# Mutations in a minibinder against a DUF2239 domain-containing protein

The starting design is a 74-residue helical minibinder that rests its first and third helices against a mostly helical patch of its target, a DUF2239 domain-containing protein. All structures and outcomes here are computational predictions, untested by experiment.

Target sequence: MSDPSAKSCTAFAGQRLLLAGPLAKVALAVRRSTGVNETVLVFDDATGRIVDLDLRGSDAEILARIAQPPAIYAGRYRSRSEVPSDTTGTDEGQNQKPRGRPKLGVVAREVTLLPRQWEWLADQPGGASAALRRLVDDARKVANSHQQRRAAQEAAYQFMQAIAGDLPGYEEATRTLFADDRSSFENRIAAWPEDIRTYALRLAFGAGDNQGA

Starting binder sequence: SNRFWNQQYELIFQYRDLYQAEVEERGAGPELAERIRQATIEAGAEEIRRNAEAAGKSEEDLQYLLDLLVQQLQ

Predicted structure:
């Protein structure tokens, strides 16, 4: 079960990165910066979305609220799409094992291929079954890579729309971001405040830009 | 300024989420999921066209948004 207190977050005071780290540490640091004249926004490093923090009370009360999982699973309310806003709808109404599953099963399926395809598969290391498994695994890795790229682009967009909407070149930056054109994106944001630019690149393109942290 | 573009991006993400939720809620197999995807793209494209026309956007701007919609629902 994921620990909400360990969620990786980054706080911005105005256009300046204040700190990054686990949500628990970031929340307490933001509480201590309440005298700062700049607005402080906390971003979820996975989604680029603002984390809504309740900083009332003692440090212990703040940490207790953060440690609680979202009440999504418990609610039977008509909390429509807000609950899993952009997820695949983990309608975990309840993960009930209703019945009749005494062991994890495999599904056997008949597959029809062309004769030359069977001949090629039979000649592969480990035979046809092993070759098919490798091909399917490789195809799944490619599909997962595309999903990760789209999630990263969306995270960068969510951050940019929250904090960079008035910066020069914003429109063109979003267009090149979703076109997956890294060099054009970097060019469009080159004049942005350094901390915003660096974090947007990290969200969009990942650990390759880990140097500026 | 950028209000139009942000609104279209949010709209595209909402259609993607609607598609995913509908597929999951119905327990759709591959053929039904593809029909839901096509219907969702058609609905989103219609709304994007209306918004782009109302905002006076070029055909190039419209095509960019339509391509992004299809990409997000793949």
């Amino acid at each position: 079960m994921s620990d909400p207190s360990a969620k990786s977050c980054t706080a911005f005071a105005g256009q300046r990165l204040l700190l990054a780290g686990p949500l628990a540490k970031v929340a307490l640091a933001v509480r201590r910066s309440t005298g700062v004249n700049e607005t402080v926004l906390v971003f979820d490093d996975a989604t680029g979305r603002i984390v809504d923090l309740d900083l009332r009370g003692s440090d212990a009360e703040i940490l207790a609220r953060i440690a609680q999982p979202p009440a999504i699973y418990a609610g039977r309310y008509r909390s429509r799409s807000e609950v899993p806003s952009d997820t695949t709808g983990t309608d975990e109404g309840q993960n009930q094992k209703p019945r009749g599953r005494p062991k994890l099963g495999v599904v056997a399926r008949e597959v029809t291929l062309l004769p030359r395809q069977w001949e090629w598969l039979a000649d592969q290391p480990g035979g046809a079954s092993a070759a098919l498994r490798r091909l399917v695994d490789d195809a799944r890795k490619v599909a997962n890579s595309h999903q990760q790229r789209r999630a990263a682009q969306e995270a960068a967009y969510q951050f940019m729309q929250a904090i960079a909407g008035d910066l020069p070149g914003y429109e063109e930056a979003t267009r090149t971001l979703f076109a997956d054109d890294r060099s054009s994106f970097e060019n469009r944001i080159a004049a942005w405040p350094e901390d915003i630019r660096t974090y947007a690149l990290r969200l969009a393109f990942g650990a390759g830009d880990n140097q500026g942290a | 300024s950028n209000r139009f573009w942000n609104q279209q991006y949010e709209l595209i993400f909402q259609y993607r989420d609607l598609y995913q939720a509908e597929v999951e809620e119905r327990g759709a197999g591959p053929e039904l999921a593809e029909r839901i995807r096509q219907a969702t793209i058609e609905a989103g494209a219609e709304e994007i066209r209306r918004n782009a026309e109302a905002a006076g956007k070029s055909e190039e701007d419209l095509q960019y948004l339509l391509d992004l919609l299809v990409q997000q629902l793949q």

Along binder helix 1, Asn2, Trp5, Asn6, Tyr9, Glu10, Phe13 and Arg16 meet the surface around target Tyr157, Tyr170 and Phe178. From helix 3, Asp61 and Tyr64 reach target Arg175, while Leu68 touches Phe178.

Each variant mutates the reference, meaning the best binder so far. Residues numbered above 74 always belong to the target.

## Arginine in place of Glu24

What happens to affinity with arginine in place of Glu24?

Result: Predicted affinity rises, and this variant becomes the reference. Neither side chain at this helix 1 position steadily touches the target, and binder Tyr64 loses its hydrogen bond to the Arg175 backbone. The contacts do not explain the gain.

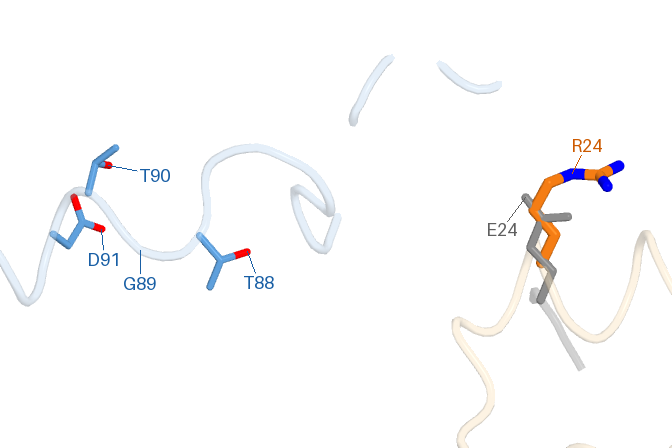
Arginine (orange) in place of binder Glu24 (gray), with target Thr88, Gly89, Thr90 and Asp91 (blue). In every panel, a dashed line is a polar contact in that particular model; the description keeps to bonds found in a majority of the models.

## Alanine in place of Asn2

True or false: alanine in place of Asn2 outperforms the reference?

Result: False, the two are predicted to tie, so the reference stays. Alanine keeps touching target Tyr170 and trades a hydrogen bond to the Gly165 backbone for one from its own backbone to Glu171. Binder Tyr64 regains its bond to Arg175 while Trp5 loses its bond to Glu171, so the changes may balance.

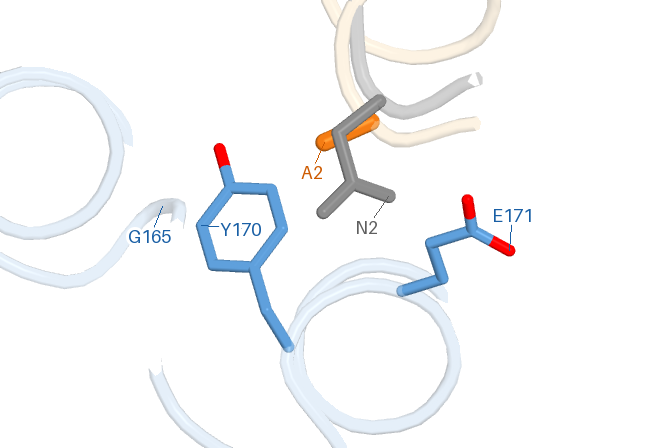
Alanine in place of Asn2, with target Gly165, Tyr170 and Glu171.

## Phenylalanine in place of Trp5

How does phenylalanine in place of Trp5 affect recognition of the target?

Result: Predicted recognition suffers. Tryptophan lies against target Glu171 and Arg175 and hydrogen-bonds to Glu171. Phenylalanine, smaller and without a donor, keeps only the Glu171 packing, and binder Tyr9 loses its bond to Thr174. The larger ring probably covers this surface better.

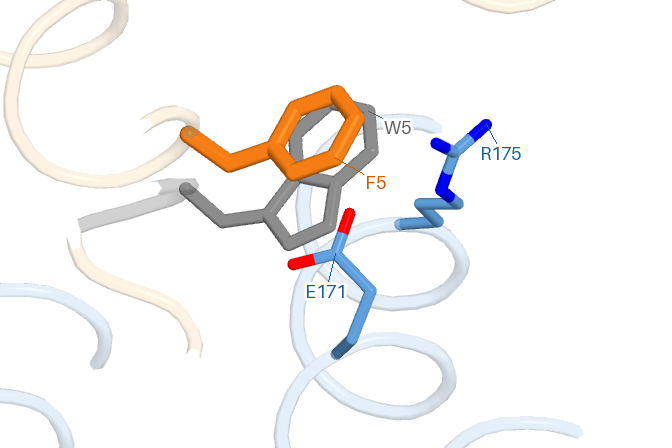
Phenylalanine in place of Trp5, with target Glu171 and Arg175.

## Phenylalanine in place of Tyr9, glutamine in place of Tyr64

What happens to affinity when both tyrosines are replaced this way?

Result: Predicted affinity falls sharply. Phe9 keeps its packing and adds target Arg175, but cannot hydrogen-bond to Thr174. Gln64 exchanges ring packing against Arg175 for hydrogen bonds. Contacts of binder Asn6 and Glu10 also shift, and neither mutation can be blamed alone.

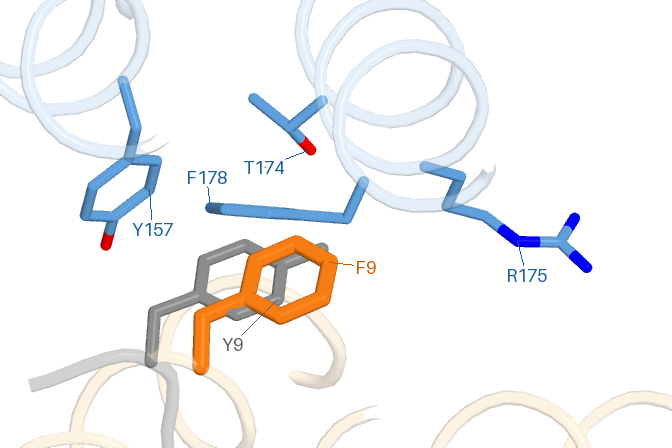
Phenylalanine in place of Tyr9, with target Tyr157, Thr174, Arg175 and Phe178.

## Isoleucine in place of Glu10

True or false: isoleucine in place of Glu10 beats the reference?

Result: False, it is predicted to bind far worse. Glutamate hydrogen-bonds to target Tyr157 and Gln158, whereas isoleucine makes no lasting contact. Binder Asn6 also stops packing against Tyr170. A nonpolar side chain seems ill suited to these polar partners.

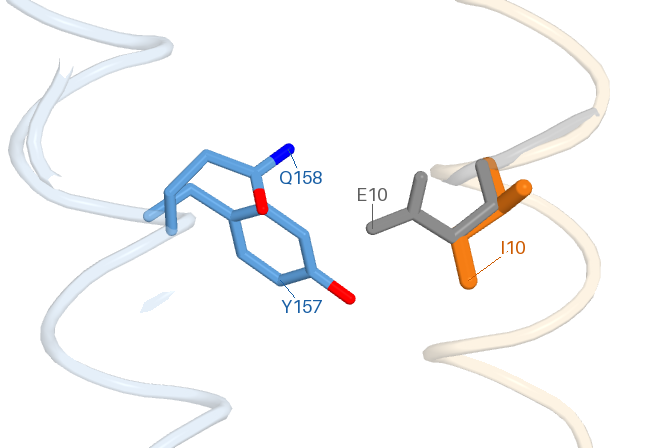
Isoleucine in place of Glu10, with target Tyr157 and Gln158.

## Valine in place of Glu10

What does valine in place of Glu10 do to recognition?

Result: Modelled recognition suffers greatly. Valine likewise forfeits the bonds to target Tyr157 and Gln158. A smaller side chain brings no rescue, which points to lost polar contacts more than crowding.

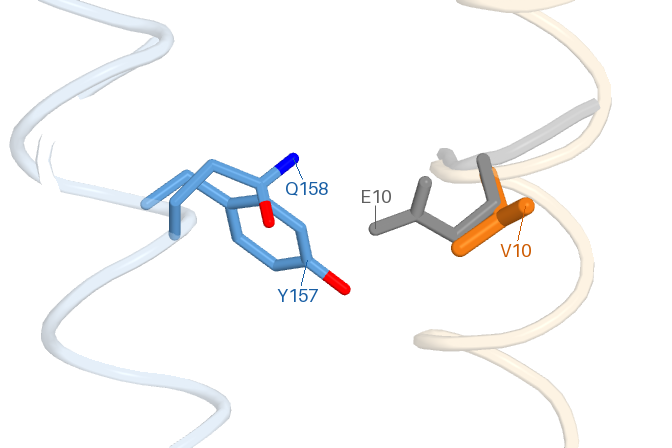
Valine in place of Glu10, with target Tyr157 and Gln158.

## Glutamate in place of Arg16

What happens to affinity with glutamate in place of Arg16?

Result: Computed affinity drops steeply. The salt bridge to target Glu154 gives way to one with Arg150, and binder Glu10 loses its bond to Tyr157. The new pairing does not compensate, possibly because Glu154 repels the incoming negative charge.

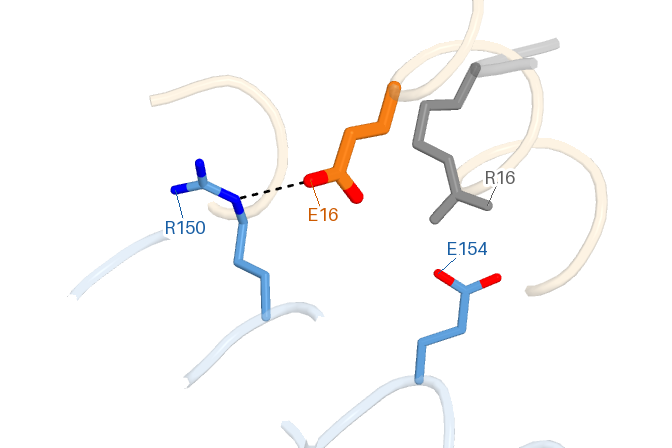
Glutamate in place of Arg16, with target Arg150 and Glu154.

## Leucine in place of Glu10

True or false: leucine in place of Glu10 improves on the reference?

Result: False, it is predicted to underperform. The bonds to target Tyr157 and Gln158 vanish again. The penalty is milder than with isoleucine or valine, perhaps because leucine fits a helix better than those beta-branched residues.

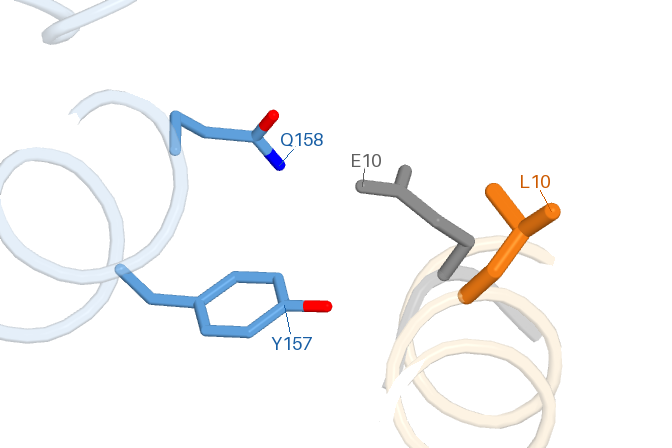
Leucine in place of Glu10, with target Tyr157 and Gln158.

## Tryptophan in place of Tyr9, glutamate in place of Gln71

How does this pair of mutations affect recognition?

Result: Predicted recognition is essentially unchanged, and neither is kept. Trp9 retains the aromatic packing and adds target Arg175, but lacks the Thr174 hydrogen bond. On helix 3, Glu71 swaps a bond to the Phe178 backbone for a salt bridge with Arg149. The mutations may each be neutral or may cancel.

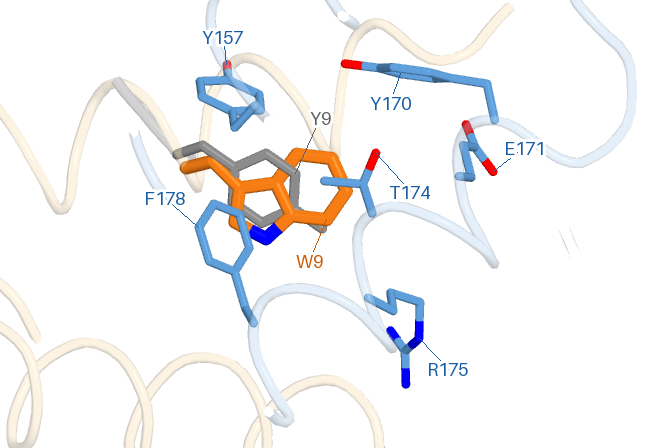
Tryptophan in place of Tyr9, with target Tyr157, Tyr170, Glu171, Thr174, Arg175 and Phe178.

## Tyrosine in place of Leu68

What happens to affinity with tyrosine in place of Leu68?

Result: Predicted affinity falls a long way. Both side chains rest against target Phe178, and binder Tyr64 even regains its bond to the Arg175 backbone, so the contacts leave the loss unexplained. A larger, more polar side chain may fit poorly here.

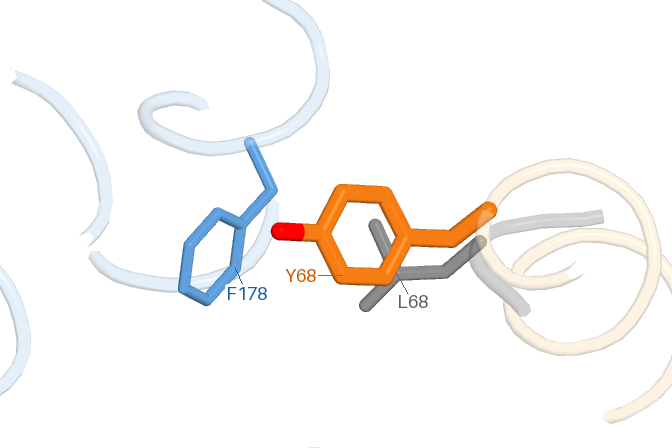
Tyrosine in place of Leu68, with target Phe178.

## Tyrosine in place of Gln71

True or false: tyrosine in place of Gln71 outperforms the reference?

Result: True, it is predicted to bind better, and Tyr71 joins Arg24 in the reference. A hydrogen bond to the backbone of target Phe178 is replaced by packing against Arg150. An arginine's long chain and flat, charged tip plausibly make a good seat for a ring.

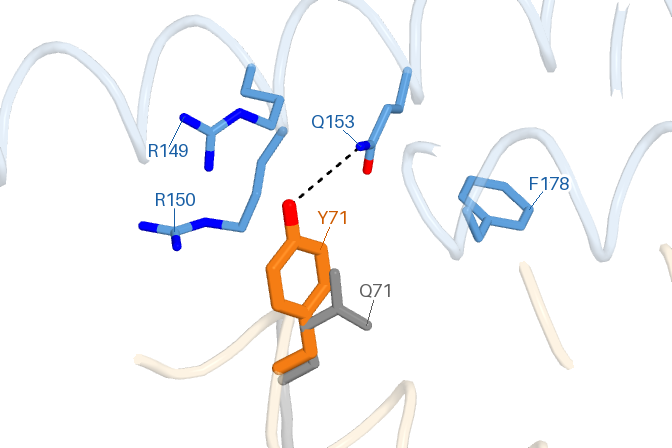
Tyrosine in place of Gln71, with target Arg149, Arg150, Gln153 and Phe178.

## Glutamine in place of Glu10, glutamate in place of Arg35

What do these two mutations do to recognition?

Result: Modelled recognition suffers. Although polar, Gln10 does not hold the bonds to target Tyr157 and Gln158. Binder position 35, on helix 2, has no stable target contact before or after. This suggests that charge matters at position 10, though the second mutation could contribute.

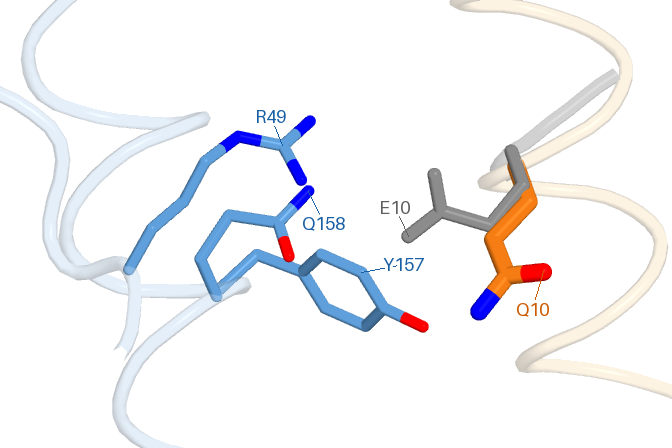
Glutamine in place of Glu10, with target Arg49, Tyr157 and Gln158.

## Methionine in place of Asn6

What happens to affinity with methionine in place of Asn6?

Result: Expected affinity falls sharply. Asparagine nestles against target Tyr157 and Tyr170, hydrogen-bonding to both, the former through backbone. Methionine only grazes Tyr157 and Gln161, and binder Glu10 loses its Tyr157 bond. The site appears to suit a short, polar side chain.

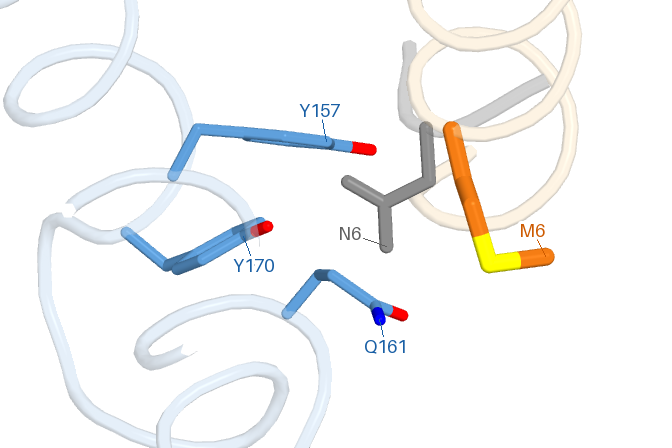
Methionine in place of Asn6, with target Tyr157, Gln161 and Tyr170.

## Valine in place of Phe13

True or false: valine in place of Phe13 beats the reference?

Result: False, predicted binding is far worse. Phenylalanine spans target Glu154, Tyr157 and Phe178. With valine, the binder cannot be placed reliably, so its contacts are unknown. The ring probably anchors the interface.

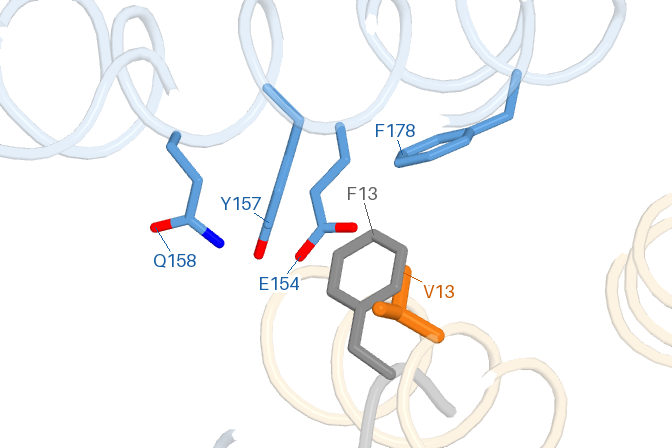
Valine in place of Phe13, with target Glu154, Tyr157, Gln158 and Phe178.

## Phenylalanine in place of Tyr71

How does phenylalanine in place of Tyr71 affect recognition?

Result: Predicted recognition suffers, so tyrosine stays. Both rings lie against target Arg150. They differ only by the hydroxyl, which therefore seems useful, although these contacts do not show why.

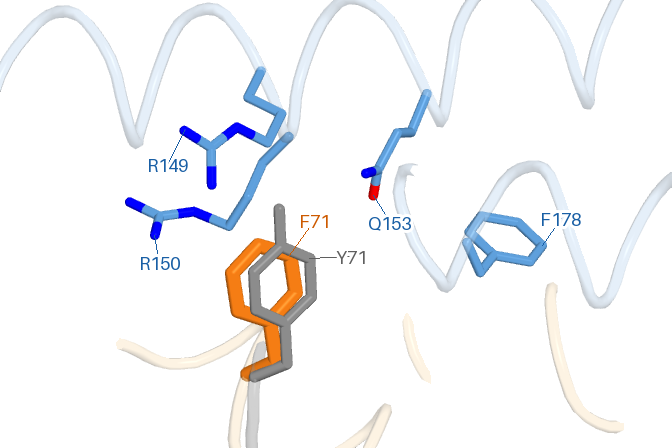
Phenylalanine in place of Tyr71, with target Arg149, Arg150, Gln153 and Phe178.

## Serine in place of Asn2, phenylalanine in place of Gln72

What happens to affinity when these mutations come together?

Result: Predicted affinity rises, and both are kept. Ser2 stays against target Tyr170 and hydrogen-bonds to Glu171 instead of Gly165. On helix 3, Phe72 keeps glutamine's contact with Arg150 and adds Phe178, possibly extending the nonpolar patch.

Among other shifts, binder Glu10 trades its Tyr157 bond for a salt bridge with target Arg49, Tyr71 reaches Gln153, and Trp5 loses its Glu171 bond. Neither mutation can be credited alone.

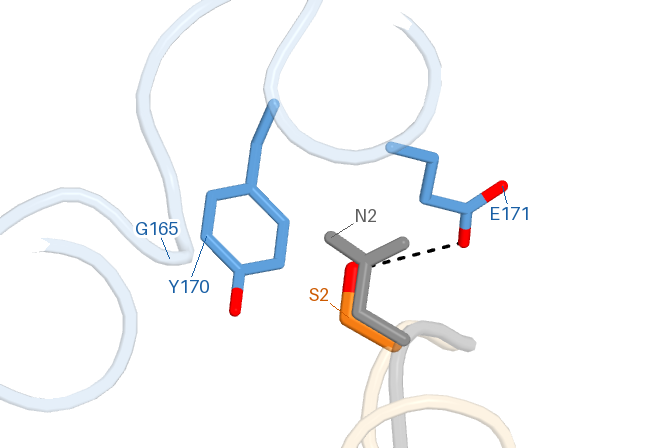
Serine in place of Asn2, with target Gly165, Tyr170 and Glu171.

## What the predictions favor

The best design carries Ser2, Arg24, Tyr71 and Phe72. It is predicted to bind far better than the start, with a confidently modelled interface.

Final binder sequence: SSRFWNQQYELIFQYRDLYQAEVRERGAGPELAERIRQATIEAGAEEIRRNAEAAGKSEEDLQYLLDLLVYFLQ

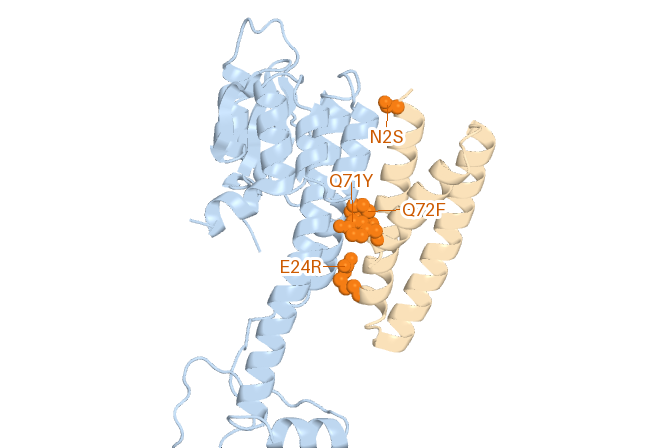
The final complex, with the target pale blue, the binder pale orange and side chains that differ from the start as orange spheres.

On binder helix 1, the predictions favor aromatic rings at positions 9 and 13 against target Tyr157 and Phe178, and tryptophan at 5 across Glu171 and Arg175. Around these, they favor specific polar partners: Asn6 for target Tyr157 and Tyr170, Glu10 for target Arg49, and Arg16 for target Glu154. Position 2 tolerates small residues, and arginine is preferred to glutamate at 24 despite making no steady contact.

On helix 3, the favored design keeps Asp61 and Tyr64 at target Arg175 and leucine at 68 against Phe178. Tyr71 and Phe72 cover target Arg150, with Tyr71 also hydrogen-bonding to Gln153.

The predictions argue against smaller side chains at binder positions 5 and 13, nonpolar ones at 6 and 10, a reversed charge at 16, tyrosine at 68 and loss of the hydroxyl at 71.